Interface edits in a minibinder against an FHA domain-containing protein

The target was an FHA domain-containing protein from Vulcanimicrobiota bacterium, with the sequence: MTYGLEVSVATRWESVALVIGSWAVALWALSAPEPMVRGQEPQSAVRTLLFEIRRPGARPERASLRGDALLGRSRDCTIVFDDSAVSKWHARVHFDGGQPTIEDLHSTNGTLVNGHRIEGTVPVRRGDRIGLGSNQMVFVGLGTSPRNREH

The starting binder, a 64-residue minibinder, was: QEGEGEGEEELEKEREELALIMKSIHLFLFSLLLKKARREGGRNPRVRFALIVMKFVYKYFFHP

A model of the two together, with the target as the first chain:
């Protein structure tokens, strides 16, 4: 029954290699030049994703996103929910100026869209209600704002 | 000079510290990828691929 110790060591190195490999992929992606469909356009009017965030016991607040956002309980998230029913990294919003999508990051309690638990990545449309624990986000719509509007 | 029990506690502390360090590095790189994706409007296929890989490895490594 001693072979289990040797197997454990081997699997540990494989796990470390996977993590290091993912970091290498991230660095590779960070070095990539910015792609353009057509010549780069000035972003004088940036498309923004407008949400209304509803937290228990607090007034609803408006938020805007200009790109991808991480949702969760961790302070490293773009939008932080102080709620034990929300995973540290609960969900991700993907937004590149077109159709926004939301992806559940295998959260413990799941991500709800209009009361239905989602699997993986789904599109988000105007008026959709996104549930995370006791919190709710409502997709208000798309807007345009000057670059220096938000502090 | 039989400090075997103290060695085990130190090993556990080292493992916890390593896990925190690796998690911090992963979060830092993930935040950089998100910032790049935001600047590029999500149009960069390499960044999209990297986000998928980072998510997969996060699930495998940090989500027991």
């Amino acid at each position: 029954m001693t072979y289990g110790l040797e197997v454990s060591v081997a699997t540990r190195w494989e796990s470390v290699a996977l993590v290091i490999g993912s970091w290498a992929v991230a660095l590779w992606a960070l070095s990539a030049p910015e792609p353009m469909v057509r010549g780069q356009e000035p972003q004088s009017a940036v498309r923004t994703l407008l949400f209304e965030i509803r937290r228990p016991g607090a007034r609803p607040e408006r938020a805007s996103l200009r790109g991808d956002a991480l949702l969760g309980r961790s302070r490293d998230c773009t939008i932080v929910f102080d709620d034990s029913a929300v995973s540290k990294w609960h969900a991700r919003v993907h937004f590149d100026g077109g159709q926004p999508t939301i992806e559940d990051l295998h959260s413990t309690n799941g991500t709800l869209v209009n009361g239905h638990r989602i699997e993986g990545t789904v599109p988000v449309r105007r008026g959709d209600r996104i549930g995370l624990g006791s919190n709710q986000m409502v997709f208000v719509g798309l807007g345009t704002s000057p670059r220096n509007r938000e502090h | 000079q039989e400090g075997e029990g103290e060695g085990e506690e130190e090993l556990e502390k080292e493992r916890e510290e390593l896990a925190l360090i690796m998690k911090s590095i992963h979060l830092f790189l993930f935040s950089l990828l998100l910032k790049k994706a935001r600047r590029e409007g999500g149009r960069n296929p390499r960044v999209r691929f990297a986000l998928i890989v980072m998510k997969f490895v996060y699930k495998y490594f940090f989500h027991p």

All structures and binding effects described here were computed, and would need experiments to confirm them.

Introducing R38Q+F61A into the binder increased its predicted affinity for the target. In the binder's first helix, Arg38 had rested on target Gly67, whereas Gln38 had no lasting contact. In the second helix, Phe61 had packed against target Ser15 and Val19, which the small Ala61 only grazed. The binder shifted, bringing its Arg15, Val57 and Phe62 onto target Thr11, Leu18 and Val19, respectively, and taking Arg15 away from the like charge of target Arg12. Removing bulk may have allowed a better fit, though neither edit was tested alone. This design became the parent sequence.

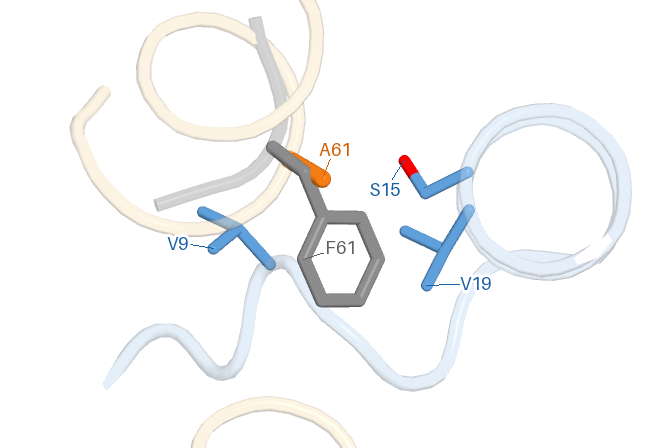
F61A with target Val9, Ser15 and Val19, the old binder laid onto the new pose (old side chain gray, new one orange, target residues blue). The close-ups each come from a single predicted structure, whose polar contacts are dashed; the discussion ignores those that don't recur across predictions.

Where S24F+R46I was made, predicted affinity fell below that of the parent sequence. Ser24, in the first helix, had brushed target Trp89, but Phe24 found no steady partner. Ile46, in the second helix, kept the arginine's contacts with target Trp28 and Ala29 and added Ala32. The binder moved, parting its Leu27 from target Trp89, Ala50 from target Val25 and His63 from target His106. These losses probably outweighed the local gain, and the edits were dropped.

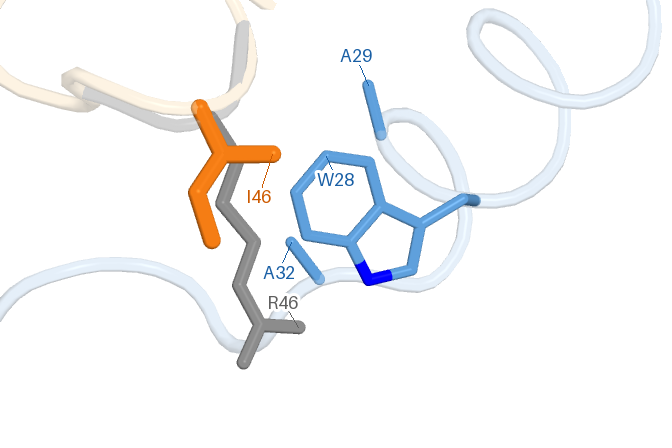
R46I with target Trp28, Ala29 and Ala32.

With L27M+F49R+F62Y, the modelled interaction was essentially undisturbed. In the first helix, Met27 stayed on target Trp89 while trading Leu105 for Leu70. Arg49, in the second helix, gave up the phenylalanine's packing on target Val25. In the binder's tail, Tyr62 lost target Val19 but kept a backbone hydrogen bond to target His106. A new contact between binder Arg43 and target Val37 may have offset some of the losses. The parent sequence was retained.

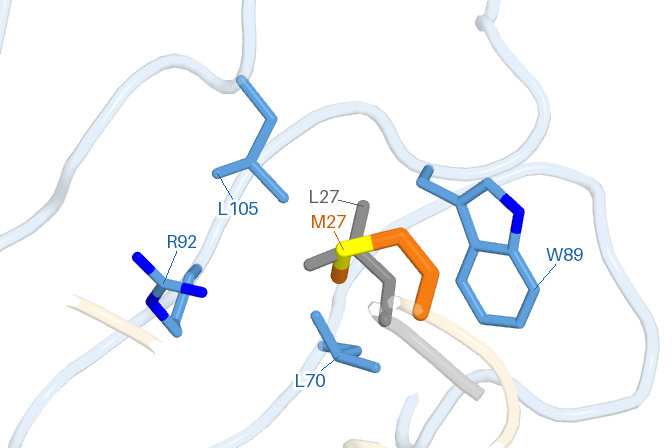
L27M with target Leu70, Trp89, Arg92 and Leu105.

In a word, the prediction for R46V+Y58L was neutral. Binder Val46 covered target Trp28, Ala29 and Ala32, suggesting that this nonpolar patch did not need arginine's charge. In the second helix, Tyr58 had packed against target Leu105 and hydrogen-bonded to its backbone, while Leu58 only skimmed target Arg92. Binder Arg15 and Glu40 also left target Thr11 and Pro35. The contacts did not explain why this cost so little. Neither edit was kept.

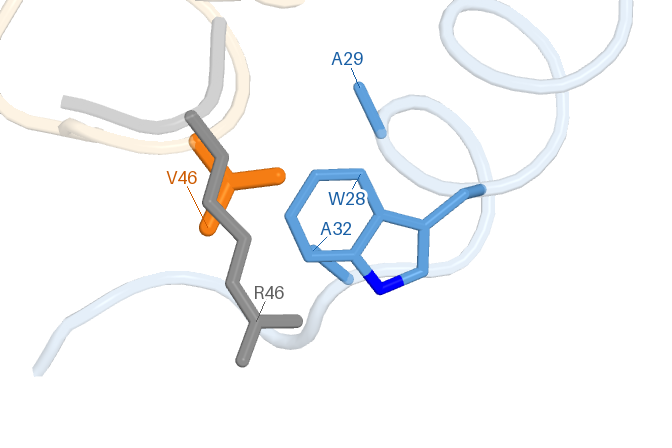
R46V with target Trp28, Ala29 and Ala32.

For A19L+L32F+F49Y, the predicted effect on binding was unfavorable. In the first helix, Leu19 just reached target Arg12, where alanine had made no steady contact. Binder Phe32 and Tyr49 met the same partners as their predecessors, target Leu30 and Val25. The pose changed, with binder Met54 gaining target Trp23 while Arg15 and His63 lost target Thr11 and His106. The larger side chains may have displaced the binder while adding little packing, and the design was set aside.

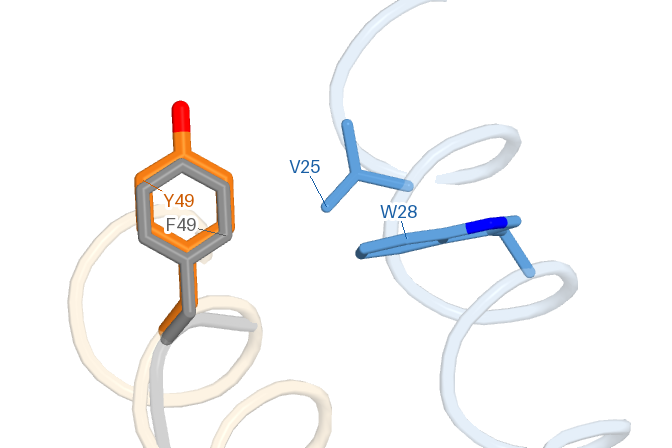
F49Y with target Val25 and Trp28, the old binder laid onto the new pose.

E8F+L34F+R46F appeared detrimental to predicted binding. In the first helix, Glu8 had lightly touched target Tyr3 and Leu34 had sat against target Leu70, but neither replacement held a contact. Binder Phe46 kept target Trp28 and exchanged Ala29 for Ala32. The binder shifted, and its His63 left target His106. Extra aromatic surface seemed of little use without a place to bury it. The parent sequence stood.

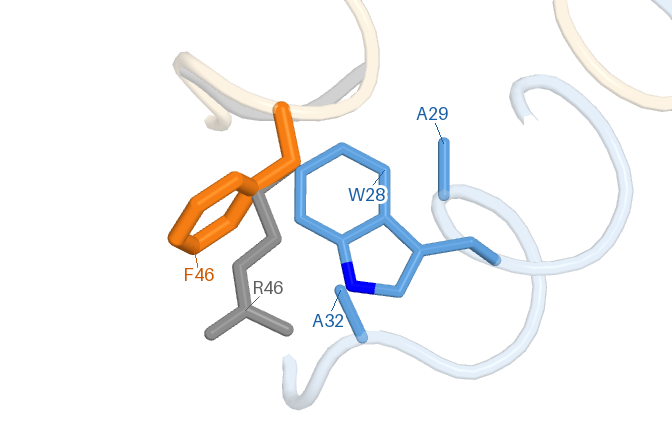
R46F with target Trp28, Ala29 and Ala32, the old binder laid onto the new pose.

Introducing E8I+L33Y+V57L greatly decreased predicted affinity, and the binder could no longer be placed reliably. In the parent sequence, Leu33 lay against target Ala26 and Leu30, and Val57 against Leu18, Val19 and Ser22 of the same target helix, while Glu8 was peripheral. A bulky tyrosine with a polar tip might not fit where leucine did, but no single edit could be blamed. All were discarded.

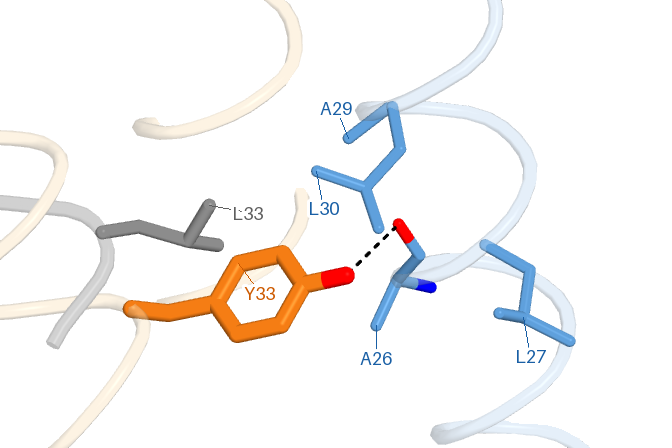
L33Y with target Ala26, Leu27, Ala29 and Leu30.

Where E8I+L34F was made, computed affinity declined. Binder Ile8 lost the glancing contact with target Tyr3, and Phe34 again failed to replace leucine's packing on target Leu70. The pose moved, separating binder Arg15 from target Thr11. Since Arg46 was intact here, the earlier loss with E8F+L34F+R46F need not have come from position 46. L34F was a plausible shared cause, although both designs also removed Glu8. Neither edit was adopted.

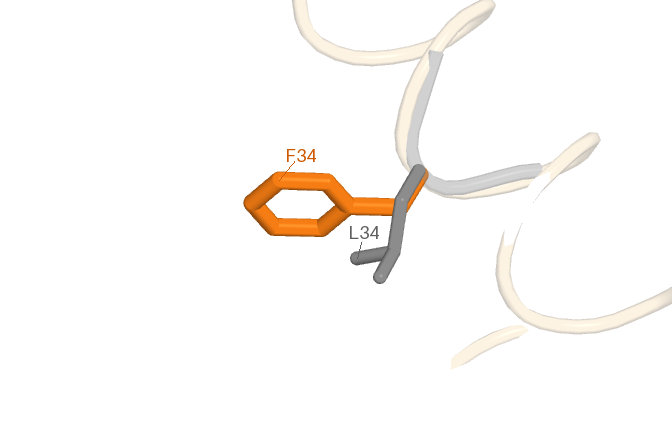
L34F, the old binder laid onto the new pose, with no target residue near enough to draw.

After F28V+R46M, the predicted interaction was about as strong as before. In the first helix, Phe28 had spanned target Asp76 and Trp89, and the shorter Val28 reached only Trp89. Binder Met46 lay across target Trp28, Ala29 and Ala32, another sign that this patch accepted different side chains. Binder Arg43 gained target Val37 as Arg15 lost target Thr11. The changes seemed to balance, and the parent sequence stayed.

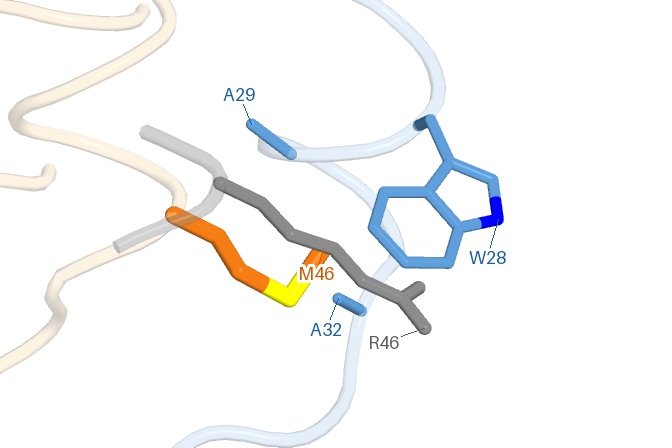
R46M with target Trp28, Ala29 and Ala32.

Summed up briefly, R15E+L33E+P64V was predicted to be far worse, yielding no trustworthy bound structure. Binder Arg15 had rested on target Thr11, Leu33 on target Ala26 and Leu30, and the terminal Pro64 had grazed target His106. Burying a glutamate against nonpolar residues is costly, which made L33E a likely cause. This agreed with the design containing L33Y, though both carried other edits. The design was dropped.

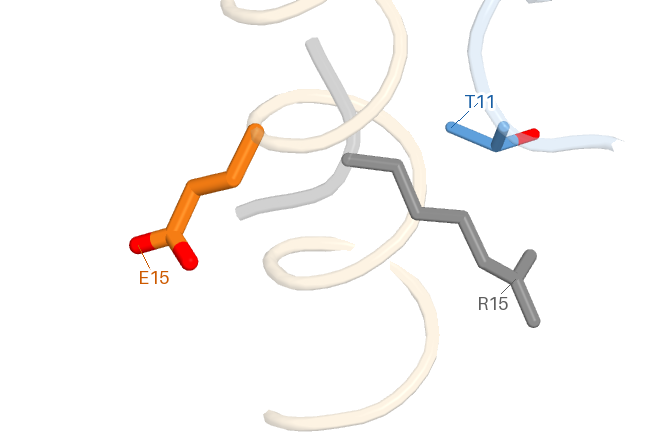
R15E with target Thr11, the variant laid onto the parent's pose.

For K23R+V57I+Y58W, the computed effect on binding was favorable. Arg23, in the first helix, preserved lysine's hydrogen bond to the backbone of target Leu105, and binder Ile57 remained on target Leu18, Val19 and Ser22. Binder Trp58 gave up tyrosine's hydrogen bond to Leu105 for one to target Glu103, and its broader ring packed against target Arg92, Glu103 and Leu105. Binder Arg15 and His63 lost target Thr11 and His106. Tryptophan changed the contacts most, but its contribution was not isolated. This design became the parent sequence.

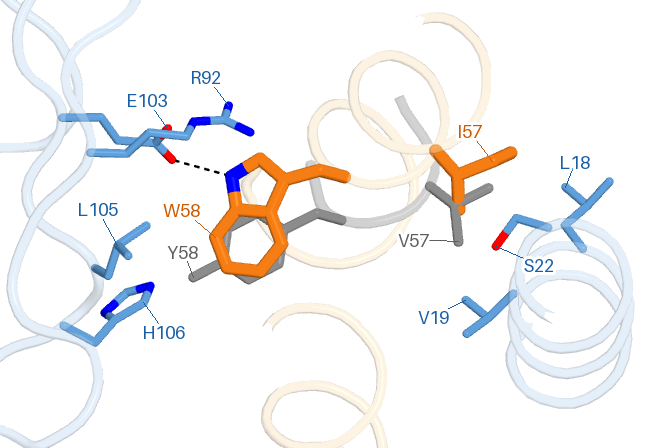
V57I+Y58W with target Leu18, Val19, Ser22, Arg92, Glu103, Leu105 and His106.

E40K+F62Q appeared severely detrimental to predicted binding, leaving the binder's placement uncertain. Glu40, late in the first helix, had packed against target loop residues Glu34 and Pro35, and binder Phe62 against target Val19. Charge alone would have favored lysine beside Glu34, so lost packing at either site was a likelier explanation, though no dependable structure could show it. Neither edit was carried forward.

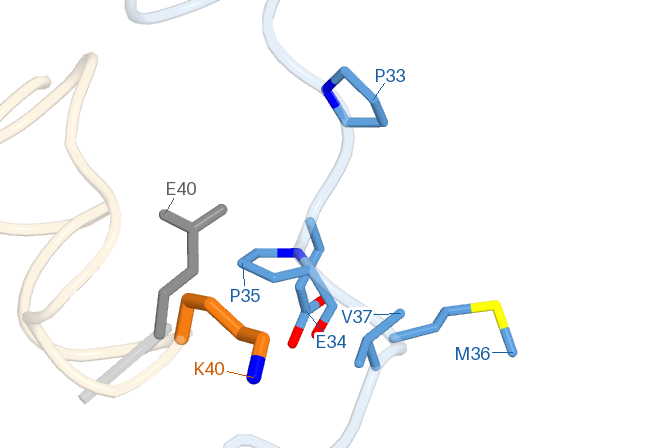
E40K with target Pro33 through Val37, the variant laid onto the parent's pose.

Introducing L32F+E40D decreased the binder's modelled affinity. Its Phe32 again simply took leucine's place on target Leu30. The shorter Asp40 kept target Pro35 but stopped packing against target Glu34, while holding a negative charge near it. Binder Leu27 also lost target Leu105, and Trp58 its packing on target Arg92 and Glu103. Repulsion at position 40 or extra bulk at 32 could have been responsible. The parent sequence was kept.

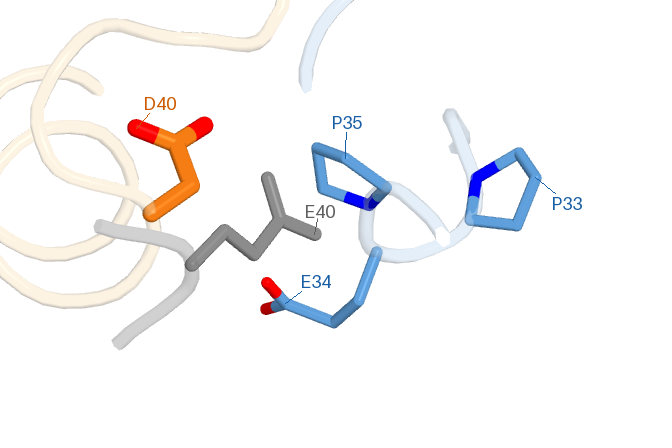
E40D with target Pro33, Glu34 and Pro35.

Where I57Y alone was made, predicted affinity dropped. Binder Tyr57 still touched target Leu18 and Ser22 but lost Val19, and the neighboring Trp58 no longer packed against target Glu103. A long, flat ring apparently matched this part of the target helix less well than a compact, branched side chain. Ile57 was retained.

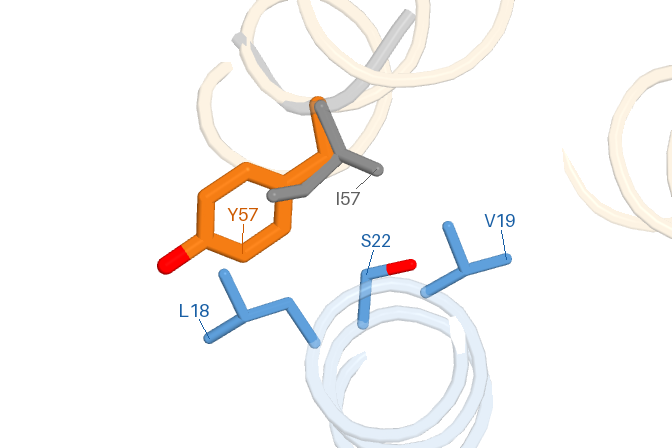
I57Y with target Leu18, Val19 and Ser22.

Due to I57K, the predicted interaction was undermined. Binder Lys57 made no stable contact where isoleucine had covered target Leu18, Val19 and Ser22. Next to it, Trp58 lost its packing on target Arg92 and Glu103 and its hydrogen bond to Glu103. The charged lysine probably preferred water to this largely nonpolar surface, and the edit was dropped.

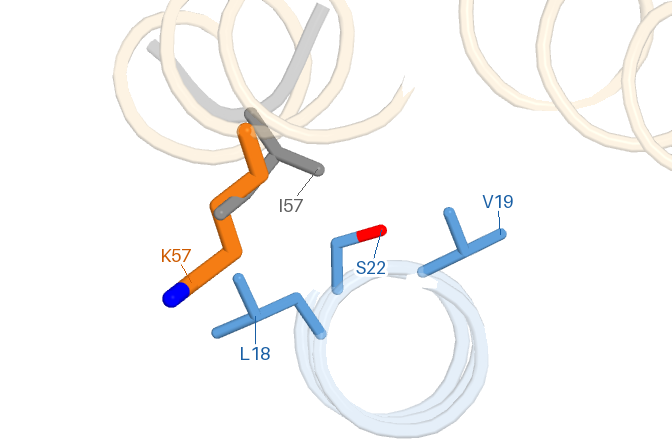
I57K with target Leu18, Val19 and Ser22.

Summed up briefly, S24E was predicted to be far better. Binder Ser24 had only brushed target Trp89. Glu24 packed against target Lys88 and Trp89, forming a salt bridge with the lysine and a hydrogen bond with the tryptophan. Its reach and negative charge seemed to suit this loop, offering polar interactions that the earlier Phe24 could not. Binder Trp58 lost its packing on target Arg92 and Glu103 here too, suggesting that this packing was dispensable. This design became the parent sequence.

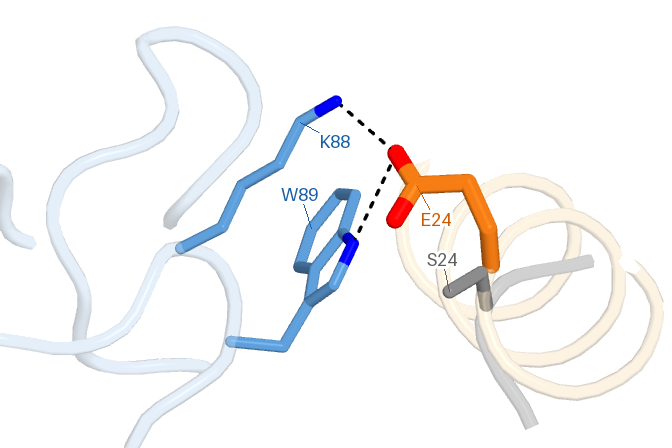
S24E with target Lys88 and Trp89.

For E24R+I57V, the predicted effect on binding was strongly unfavorable. Binder Arg24 lost the glutamate's salt bridge, hydrogen bond and packing, and placed a positive charge beside target Lys88. Binder Val57 kept target Leu18, Val19 and Ser22, as it had in an earlier parent sequence. The charge reversal was therefore the more probable cause, although it was not tested alone. Neither edit was kept.

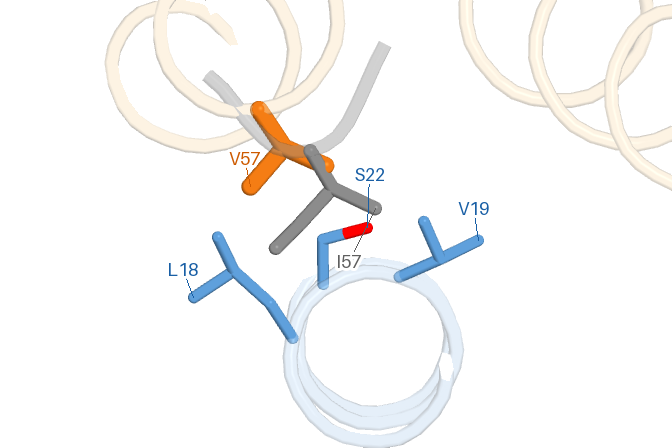
I57V with target Leu18, Val19 and Ser22.

The best design overall carried K23R+S24E+R38Q+V57I+Y58W+F61A. It had a confidently modelled interface and was predicted to bind far better than the starting binder. Its sequence was: QEGEGEGEEELEKEREELALIMREIHLFLFSLLLKKAQREGGRNPRVRFALIVMKFIWKYAFHP

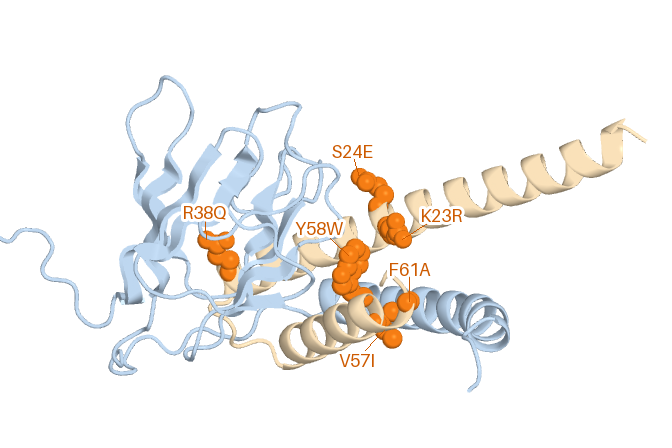
The whole final complex, with the target pale blue, the binder pale orange and the side chains that differ from the start as orange spheres.

The predictions favored a binder that combined nonpolar packing along the target helix from Leu18 to Leu30 with well-matched polar contacts beside it. The clearest preference was for glutamate at binder position 24, facing target Lys88 and Trp89. Position 57 favored a compact, branched hydrophobic residue, isoleucine or valine, against target Leu18, Val19 and Ser22. Evidence from combined edits also supported leucine at 33 against target Ala26 and Leu30, leucine at 34 against target Leu70, glutamate at 40 by target Pro35, tryptophan at 58 bonded to target Glu103, and a small residue at 61. Position 46 tolerated arginine, valine or methionine. The predictions argued against tyrosine or lysine at 57 and, less directly, against a positive charge at 24, a charged or bulky residue at 33, and phenylalanine at 24, 32 or 34.